The binder covered a mixed surface on its target, a NUDIX domain protein from Chlorobiaceae: exposed tryptophans and aliphatic side chains, bordered by an acidic patch and by a stretch of basic and hydroxyl-bearing residues.

Target sequence: MSSGLSKSKWIYNQSGVIPVYDGGIVLITTTRSKRWIIPKGVVEKGMTPHDSAAKEALEEAGAIGRVHHREIGRFRYRKWHGRCTVRVFPLYVERLLEEWDEMHLRKRKIVTAREALKLVEHDELREIIAGFCSKKKN

Starting minibinder, 64 residues: MKTEEEKDDKQHELFMAWKKARRAGKAEEMKKRMVAELQEFLKGDPEAEKTIKDLLEDFNDDDI

Co-folded model of the target and the binder:
Amino acid sequence: MSSGLSKSKWIYNQSGVIPVYDGGIVLITTTRSKRWIIPKGVVEKGMTPHDSAAKEALEEAGAIGRVHHREIGRFRYRKWHGRCTVRVFPLYVERLLEEWDEMHLRKRKIVTAREALKLVEHDELREIIAGFCSKKKN
Amino acid sequence: MKTEEEKDDKQHELFMAWKKARRAGKAEEMKKRMVAELQEFLKGDPEAEKTIKDLLEDFNDDDI
Repeated sequence: MSSGLSKSKWIYNQSGVIPVYDGGIVLITTTRSKRWIIPKGVVEKGMTPHDSAAKEALEEAGAIGRVHHREIGRFRYRKWHGRCTVRVFPLYVERLLEEWDEMHLRKRKIVTAREALKLVEHDELREIIAGFCSKKKN
Repeated sequence: MKTEEEKDDKQHELFMAWKKARRAGKAEEMKKRMVAELQEFLKGDPEAEKTIKDLLEDFNDDDI
């Protein structure tokens, strides 16, 4: 826990989506180090994890579609003196907006599964993408 | 003293406001407002300044 304000459970409880669009996956960059990731964020109070993740996809990637409620995996990372868990859901994208909330903060790219596995550095996230894409593609 | 729930609610409120301000290109303005607000919220806490600094750095970092 950080000193002063305790880090609460909400900050470690996160969700994200693998956005499927036009035969590929939509990836975005992080805002600081410009690393390729999926849309993700803290699960908002009062929302289901999959609905919260769909909201992040709209805000971060300009992606709108049908989010599936069944979790396809989860990955973890260390931050804020603890370990964040990101529950991952598929988002079947129906529309990519040309203007969206975070378009000036992040790059967005539609990539094949193979390209995604080269761009994404985080091992557990790579495994989720590989597992999901092998089932969908195949 | 603030309860854990009050601290949790404040931190969440500020996180959401930070995201909105950053998207609007107003991150520096929001940073100043957050510092002032957190200084008042944490008045009397000897760790206040370190907590404020750490929180703002964490909010700005979405690397995994």

At the start, the binder's first helix lay across target Trp10 and Val42 and reached the acidic patch at Glu56, Glu59 and Glu102. Its third helix met target Trp80, and its acidic tail ran past target Thr30 to Ser33 and Lys79. All structures and binding effects described here were computed, and experiments would be needed to confirm them. Each step was compared with the parent sequence, meaning the best design up to that point.

The first step changed aspartate 58 to isoleucine in the third helix, and predicted binding was stronger. The aspartate had hydrogen-bonded to target Trp80 and rested against it. Isoleucine kept the packing and also reached target Leu5 and Ile11, suggesting that this greasy patch suited a hydrocarbon better than a carboxylate. The binder shifted, its Asp61 gaining a salt bridge to target Lys79 and its Asp62 losing one to Arg106. Ile58 was carried forward.

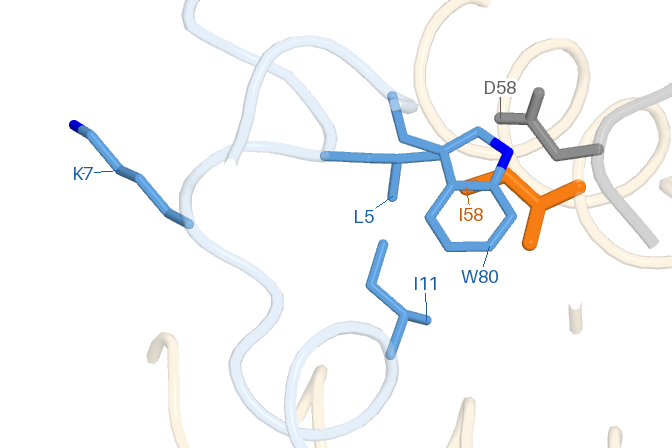
Aspartate 58 to isoleucine, with the old side chain gray, the new one orange, and target Leu5, Lys7, Ile11 and Trp80 blue. Each close-up shows one of several predicted models, with close polar atoms joined by dashes; the text goes by what most predictions agree on, which may be fewer bonds.

Changing isoleucine 64 to phenylalanine, at the tip of the tail, left predicted binding about the same. The ring retained target Ile11 and Trp80 and added Val42, while the backbone hydrogen-bonded to Arg106. Binder Asp62 lost its bond to the backbone of target Thr31, perhaps offsetting those gains. The parent sequence stayed.

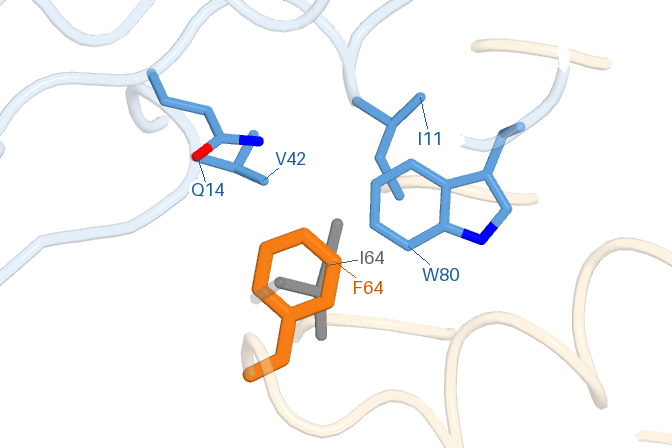
Isoleucine 64 to phenylalanine, near target Ile11, Val42 and Trp80.

Next came glutamine 11 to asparagine, arginine 23 to phenylalanine and aspartate 61 to leucine, a set predicted to diminish binding greatly. In the parent sequence, Gln11 had hydrogen-bonded to target Trp10, Arg23 had paired with Glu59 and Glu102, and Asp61 had engaged Lys79 and Trp80. The variant could not be placed reliably and was dropped. Removing charge pairs from both helix and tail was a plausible cause.

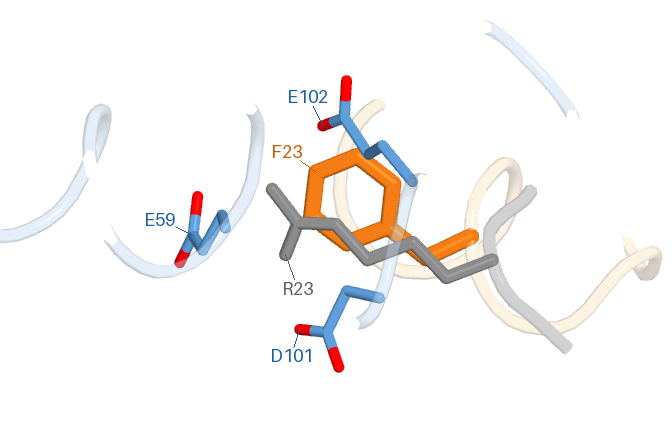
Arginine 23 to phenylalanine, with target Glu59, Asp101 and Glu102.

A step along the first helix combined phenylalanine 15 to leucine, methionine 16 to arginine and arginine 23 to tyrosine. Predicted binding hardly moved. Leu15 still touched target Trp10 and Val42, Arg16 only grazed the Glu44 that methionine had leaned on, and Tyr23 traded the arginine's salt bridges for contact with target Asp101. Those bridges seemed dispensable in this combination. None of the changes was kept.

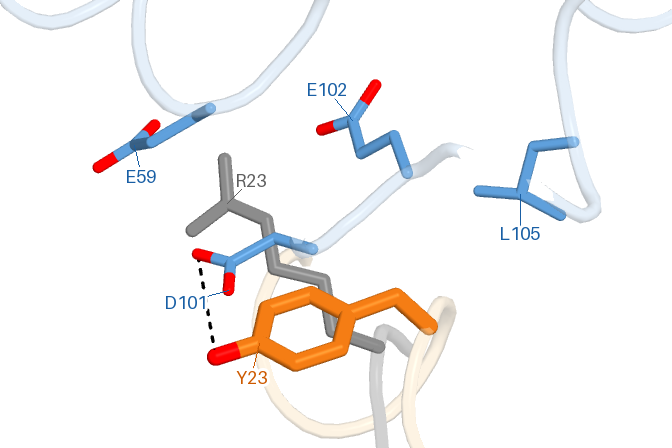
Arginine 23 to tyrosine, beside target Glu59, Asp101, Glu102 and Leu105.

In the tail, aspartate 63 to glutamate made no appreciable difference to predicted binding. The longer acid kept the salt bridge to target Arg35 and exchanged Lys79 for Lys40. This basic cluster apparently offered partners to a carboxylate of either length, and Asp63 remained.

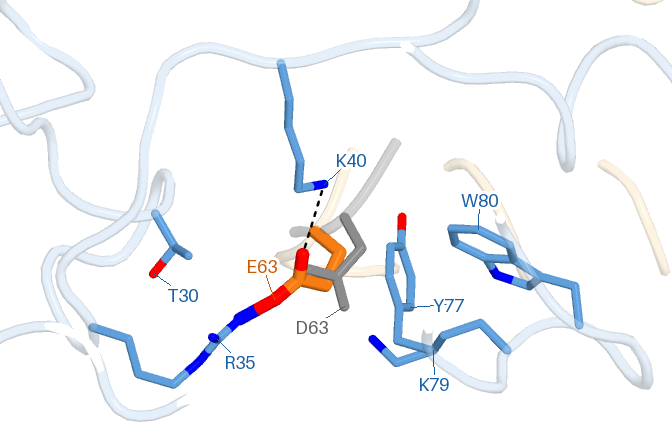
Aspartate 63 to glutamate, among target Arg35, Lys40, Tyr77 and Lys79.

With alanine 24 to lysine, in the first helix, predicted binding was essentially unchanged. Neither side chain made lasting contact with the target, which probably explained why the added charge mattered so little. The alanine stayed.

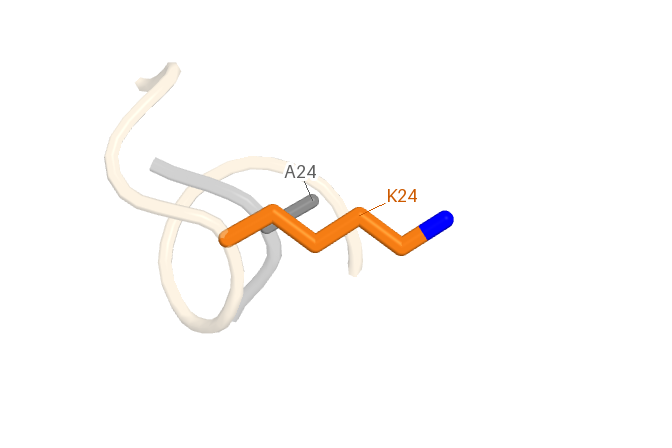
Alanine 24 to lysine, with no target residue close enough to draw.

Glutamate 4 to aspartate and glutamine 11 to arginine were together predicted to diminish binding. Position 4 only brushed the target in either form. Arg11 hydrogen-bonded to target Ser8 but gave up the glutamine's hold on Trp10, and binder His12 came away from target Val42 and Glu44. Poorer seating of the first helix seemed the likely cost, though neither change was tested alone. Both were dropped.

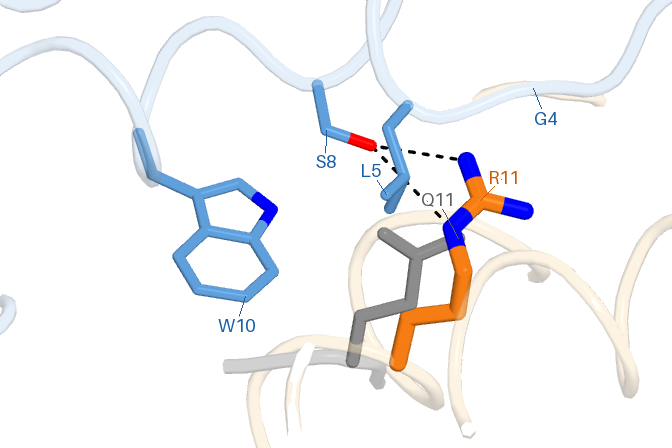
Glutamine 11 to arginine, with target Gly4, Leu5, Ser8 and Trp10.

After aspartate 8 to lysine, isoleucine 58 to leucine and aspartate 61 to lysine, predicted binding was much weaker. Binder Asp8 had hydrogen-bonded to the backbone of target Lys9, and Asp61 had paired with Lys79, so the new lysines may have met repulsion. Leucine might also have fitted differently against target Trp80. No dependable model of the complex emerged to separate these possibilities, and the parent sequence stood.

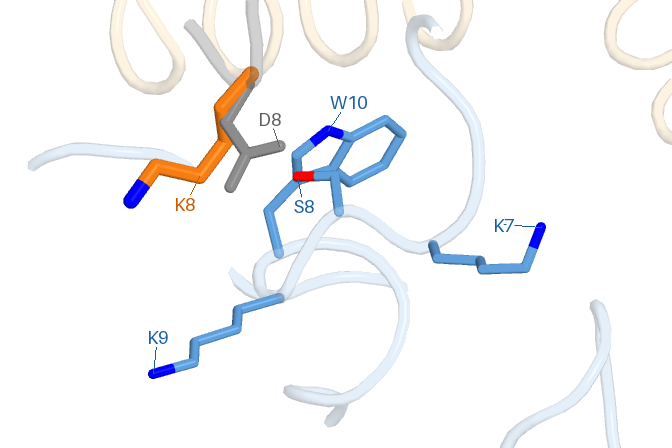
Aspartate 8 to lysine, near target Lys7, Ser8, Lys9 and Trp10.

Arginine 23 to proline, paired with phenylalanine 59 to valine, was predicted to boost binding greatly. Pro23 touched target Asp101 in place of the arginine's salt bridges, while position 59, in the third helix, had no persistent target contact before or after. Elsewhere, binder Glu57 gained contact with target Trp80, Asp62 a hydrogen bond to Thr31, and Asp63 a salt bridge to Lys40 instead of Lys79. The changed residues' own contacts did not explain so large a gain; an indirect adjustment of the third helix and tail was one possibility. Both changes entered the parent sequence.

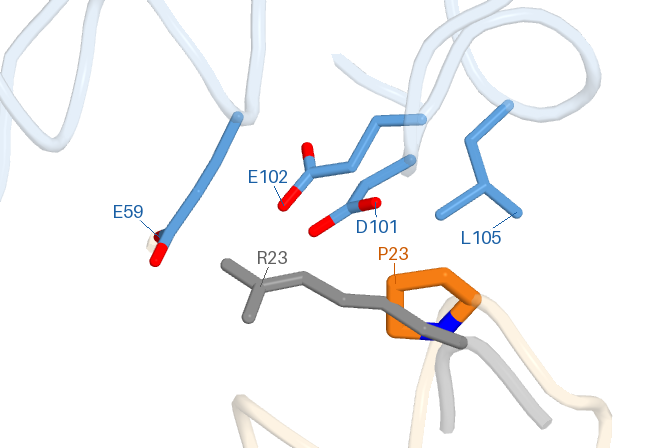
Arginine 23 to proline, with target Glu59, Asp101, Glu102 and Leu105.

The following step made proline 23 to glutamine, leucine 55 to alanine and glutamate 57 to methionine, and predicted binding held level. Gln23 added hydrogen bonds to target Glu59 and Glu102, and Met57 reached His81 as well as Trp80, but Ala55 lost the leucine's contact with target Trp10. Gains and losses may have cancelled, and the set was not adopted.

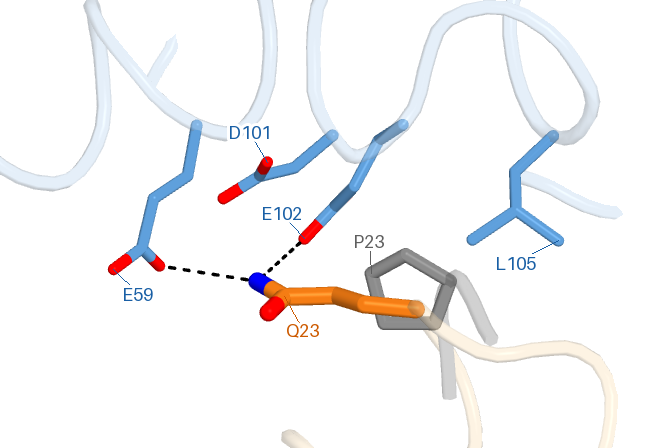
Proline 23 to glutamine, beside target Glu59, Asp101, Glu102 and Leu105.

Proline 23 to glutamine was then combined with leucine 55 to phenylalanine, with little effect on predicted binding. Phe55 preserved the contact with target Trp10, and Gln23 again bonded to the glutamates. However, salt bridges were lost between binder Lys19 and target Glu59 and between binder Asp62 and target Arg35, possibly balancing the new bonds. The parent sequence was retained.

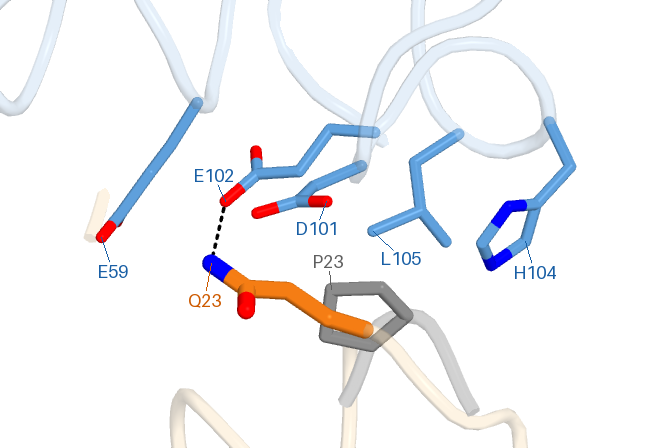
Proline 23 to glutamine, with target Glu59, Asp101, Glu102 and His104.

On its own, glutamine 11 to phenylalanine made predicted binding weaker. The ring settled against target Leu5 instead of Trp10. Binder Leu55 and Ile58 also lost Trp10, and His12 lost target Val42. New contacts near the target's amino terminus apparently made a poor substitute for that packing, so Gln11 stayed.

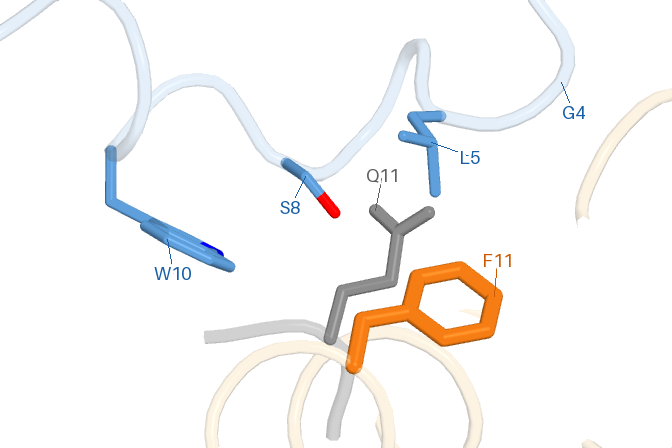
Glutamine 11 to phenylalanine, near target Gly4, Leu5, Ser8 and Trp10.

Aspartate 8 to tyrosine, histidine 12 to tryptophan and lysine 19 to arginine together left predicted binding much as it was. Both aromatics kept target Trp10, with Tyr8 adding Lys45 and Trp12 adding Glu44. Arg19 extended the lysine's pairing with target Glu56 and Glu59 to Glu60 and Glu102. This face of the helix seemed to tolerate bulk without profiting from it, and the changes were left behind.

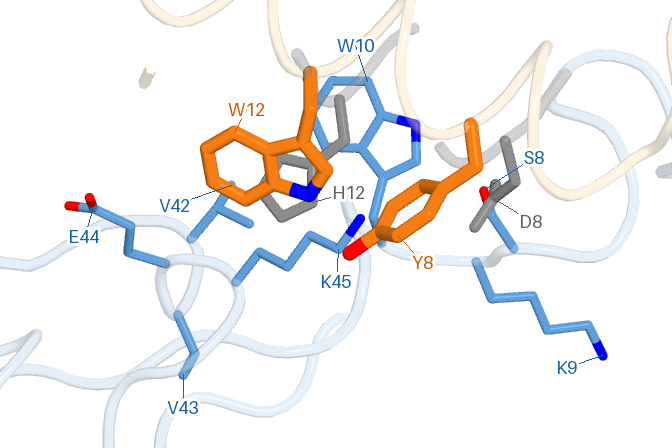
Histidine 12 to tryptophan and aspartate 8 to tyrosine, with target Trp10, Val42, Glu44 and Lys45.

Phenylalanine 15 to leucine, now made alone, was predicted to diminish binding. The smaller side chain held target Trp10 but lost Val42, while binder Met16 left target Glu44 and Lys19 left Glu59. In the earlier, neutral combination, Leu15 had still reached Val42, so spanning both hydrophobic residues may have mattered more than having a ring. Phe15 was kept.

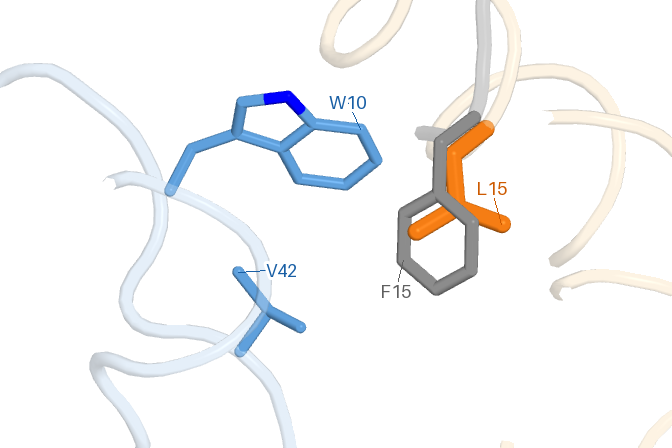
Phenylalanine 15 to leucine, with target Trp10 and Val42.

Predicted binding was far weaker with lysine 19 to glutamate and aspartate 63 to isoleucine. The first put an acid where lysine had paired with target Glu56 and Glu59, and the second removed the partner of target Arg35 and Lys40. Lost charge complementarity was a reasonable reading, but the variant's placement was too uncertain to show contacts, and neither change was isolated. The pair was discarded.

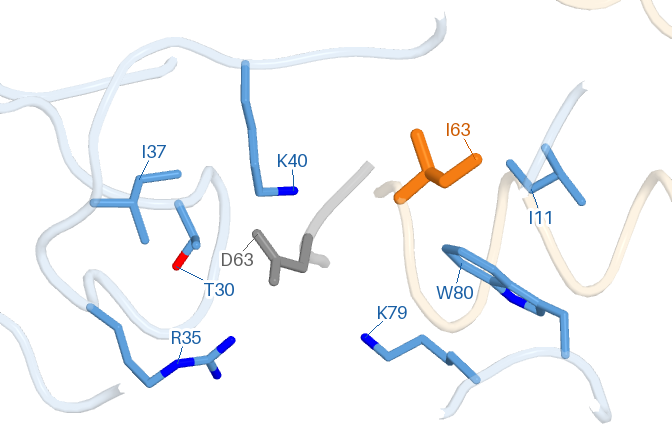
Aspartate 63 to isoleucine, with the variant laid onto the parent sequence's pose near target Thr30, Arg35, Lys40 and Lys79.

Another step brought glutamate 4 to glutamine, proline 23 to glutamine and isoleucine 64 to valine, and predicted binding was stronger. Position 4 still made no regular contact. Gln23 kept target Asp101 and added hydrogen bonds to Glu59 and Glu102, while Val64 stayed on target Trp80 and gained a backbone hydrogen bond to Arg106. Gln23 had made the same bonds in neutral combinations, so it could not be credited alone. All three changes were carried forward.

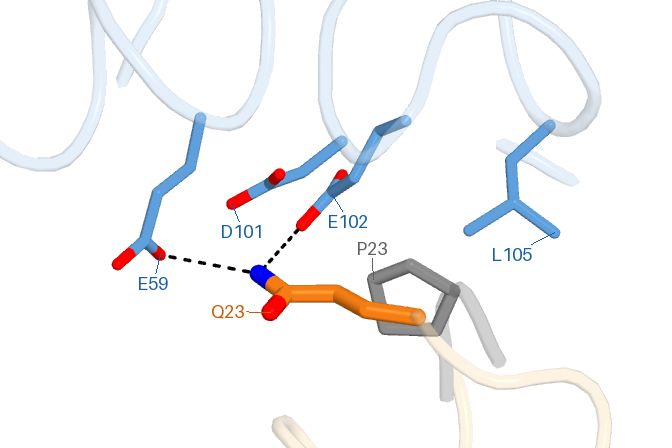
Proline 23 to glutamine, near target Glu59, Asp101, Glu102 and Leu105.

The combination of glutamine 11 to alanine, phenylalanine 15 to valine and glutamate 57 to arginine was predicted to diminish binding sharply. Ala11 touched target Leu5 instead of Lys9 and Trp10, Val15 fell short of Val42, and Arg57 lay against His81 instead of Trp80. The binder shifted, and its Leu55 also lost Trp10. Thinner packing around both tryptophans probably contributed, and the parent sequence stood.

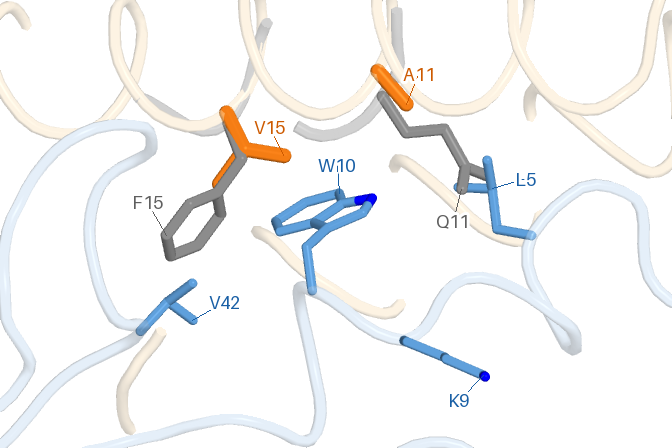
Glutamine 11 to alanine and phenylalanine 15 to valine, with target Leu5, Lys9, Trp10 and Val42.

With histidine 12 to tyrosine, glutamine 23 to arginine and asparagine 60 to aspartate, predicted binding stayed about even. Tyr12 kept target Trp10 but exchanged Val42 for Lys45. Arg23 replaced hydrogen bonds to target Glu59 and Glu102 with salt bridges, and Asp60 preserved a backbone bond to target Arg32. These looked like comparable trades, and none was adopted.

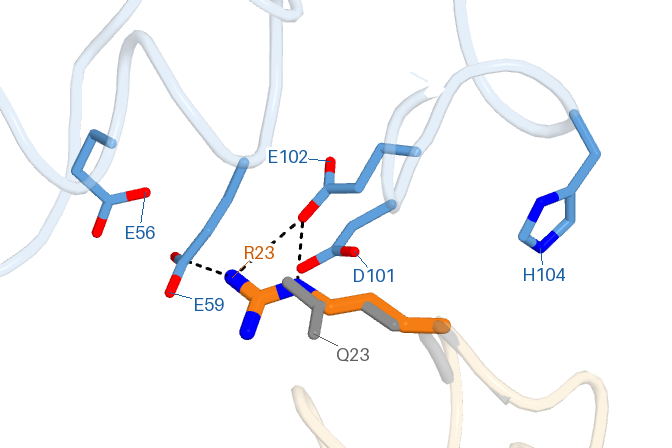
Glutamine 23 to arginine, beside target Glu56, Glu59, Asp101 and Glu102.

The best design overall carried glutamate 4 to glutamine, arginine 23 to glutamine, aspartate 58 to isoleucine, phenylalanine 59 to valine and isoleucine 64 to valine. Its predicted binding was far stronger than that of the start, and its interface was modelled with confidence.

Final sequence: MKTQEEKDDKQHELFMAWKKARQAGKAEEMKKRMVAELQEFLKGDPEAEKTIKDLLEIVNDDDV

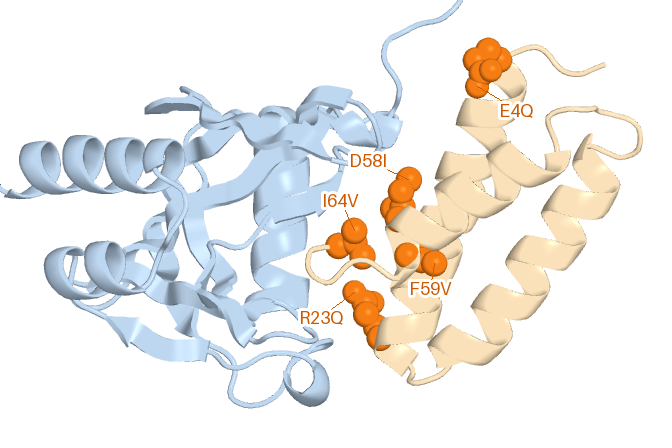
The whole final complex, with the target pale blue, the binder pale orange, and side chains that differ from the start as orange spheres.

Against this target, the predictions favored a binder that covered both tryptophans and matched the charges around them. Binder position 58 did better with hydrophobic isoleucine than with an acid beside target Ile11 and Trp80, the only gain traced to a single change. On the first helix, the preference was for glutamine at 11 against target Trp10 and a hydrophobe at 15 large enough to span Trp10 and Val42, as phenylalanine did. Position 23 accepted varied chemistry, and Gln4, Gln23, Val59 and Val64 were supported only in combinations.

The favored charge pattern, inferred mostly from combined changes, was lysine or arginine at binder position 19 facing the acidic patch, and acids at 61 to 63 facing target Lys79, Arg35 and Lys40. The predictions argued against reversing or removing those charges, shrinking position 15, or giving position 11 a side chain that abandoned Trp10. Extra contacts alone were often not enough to strengthen predicted binding.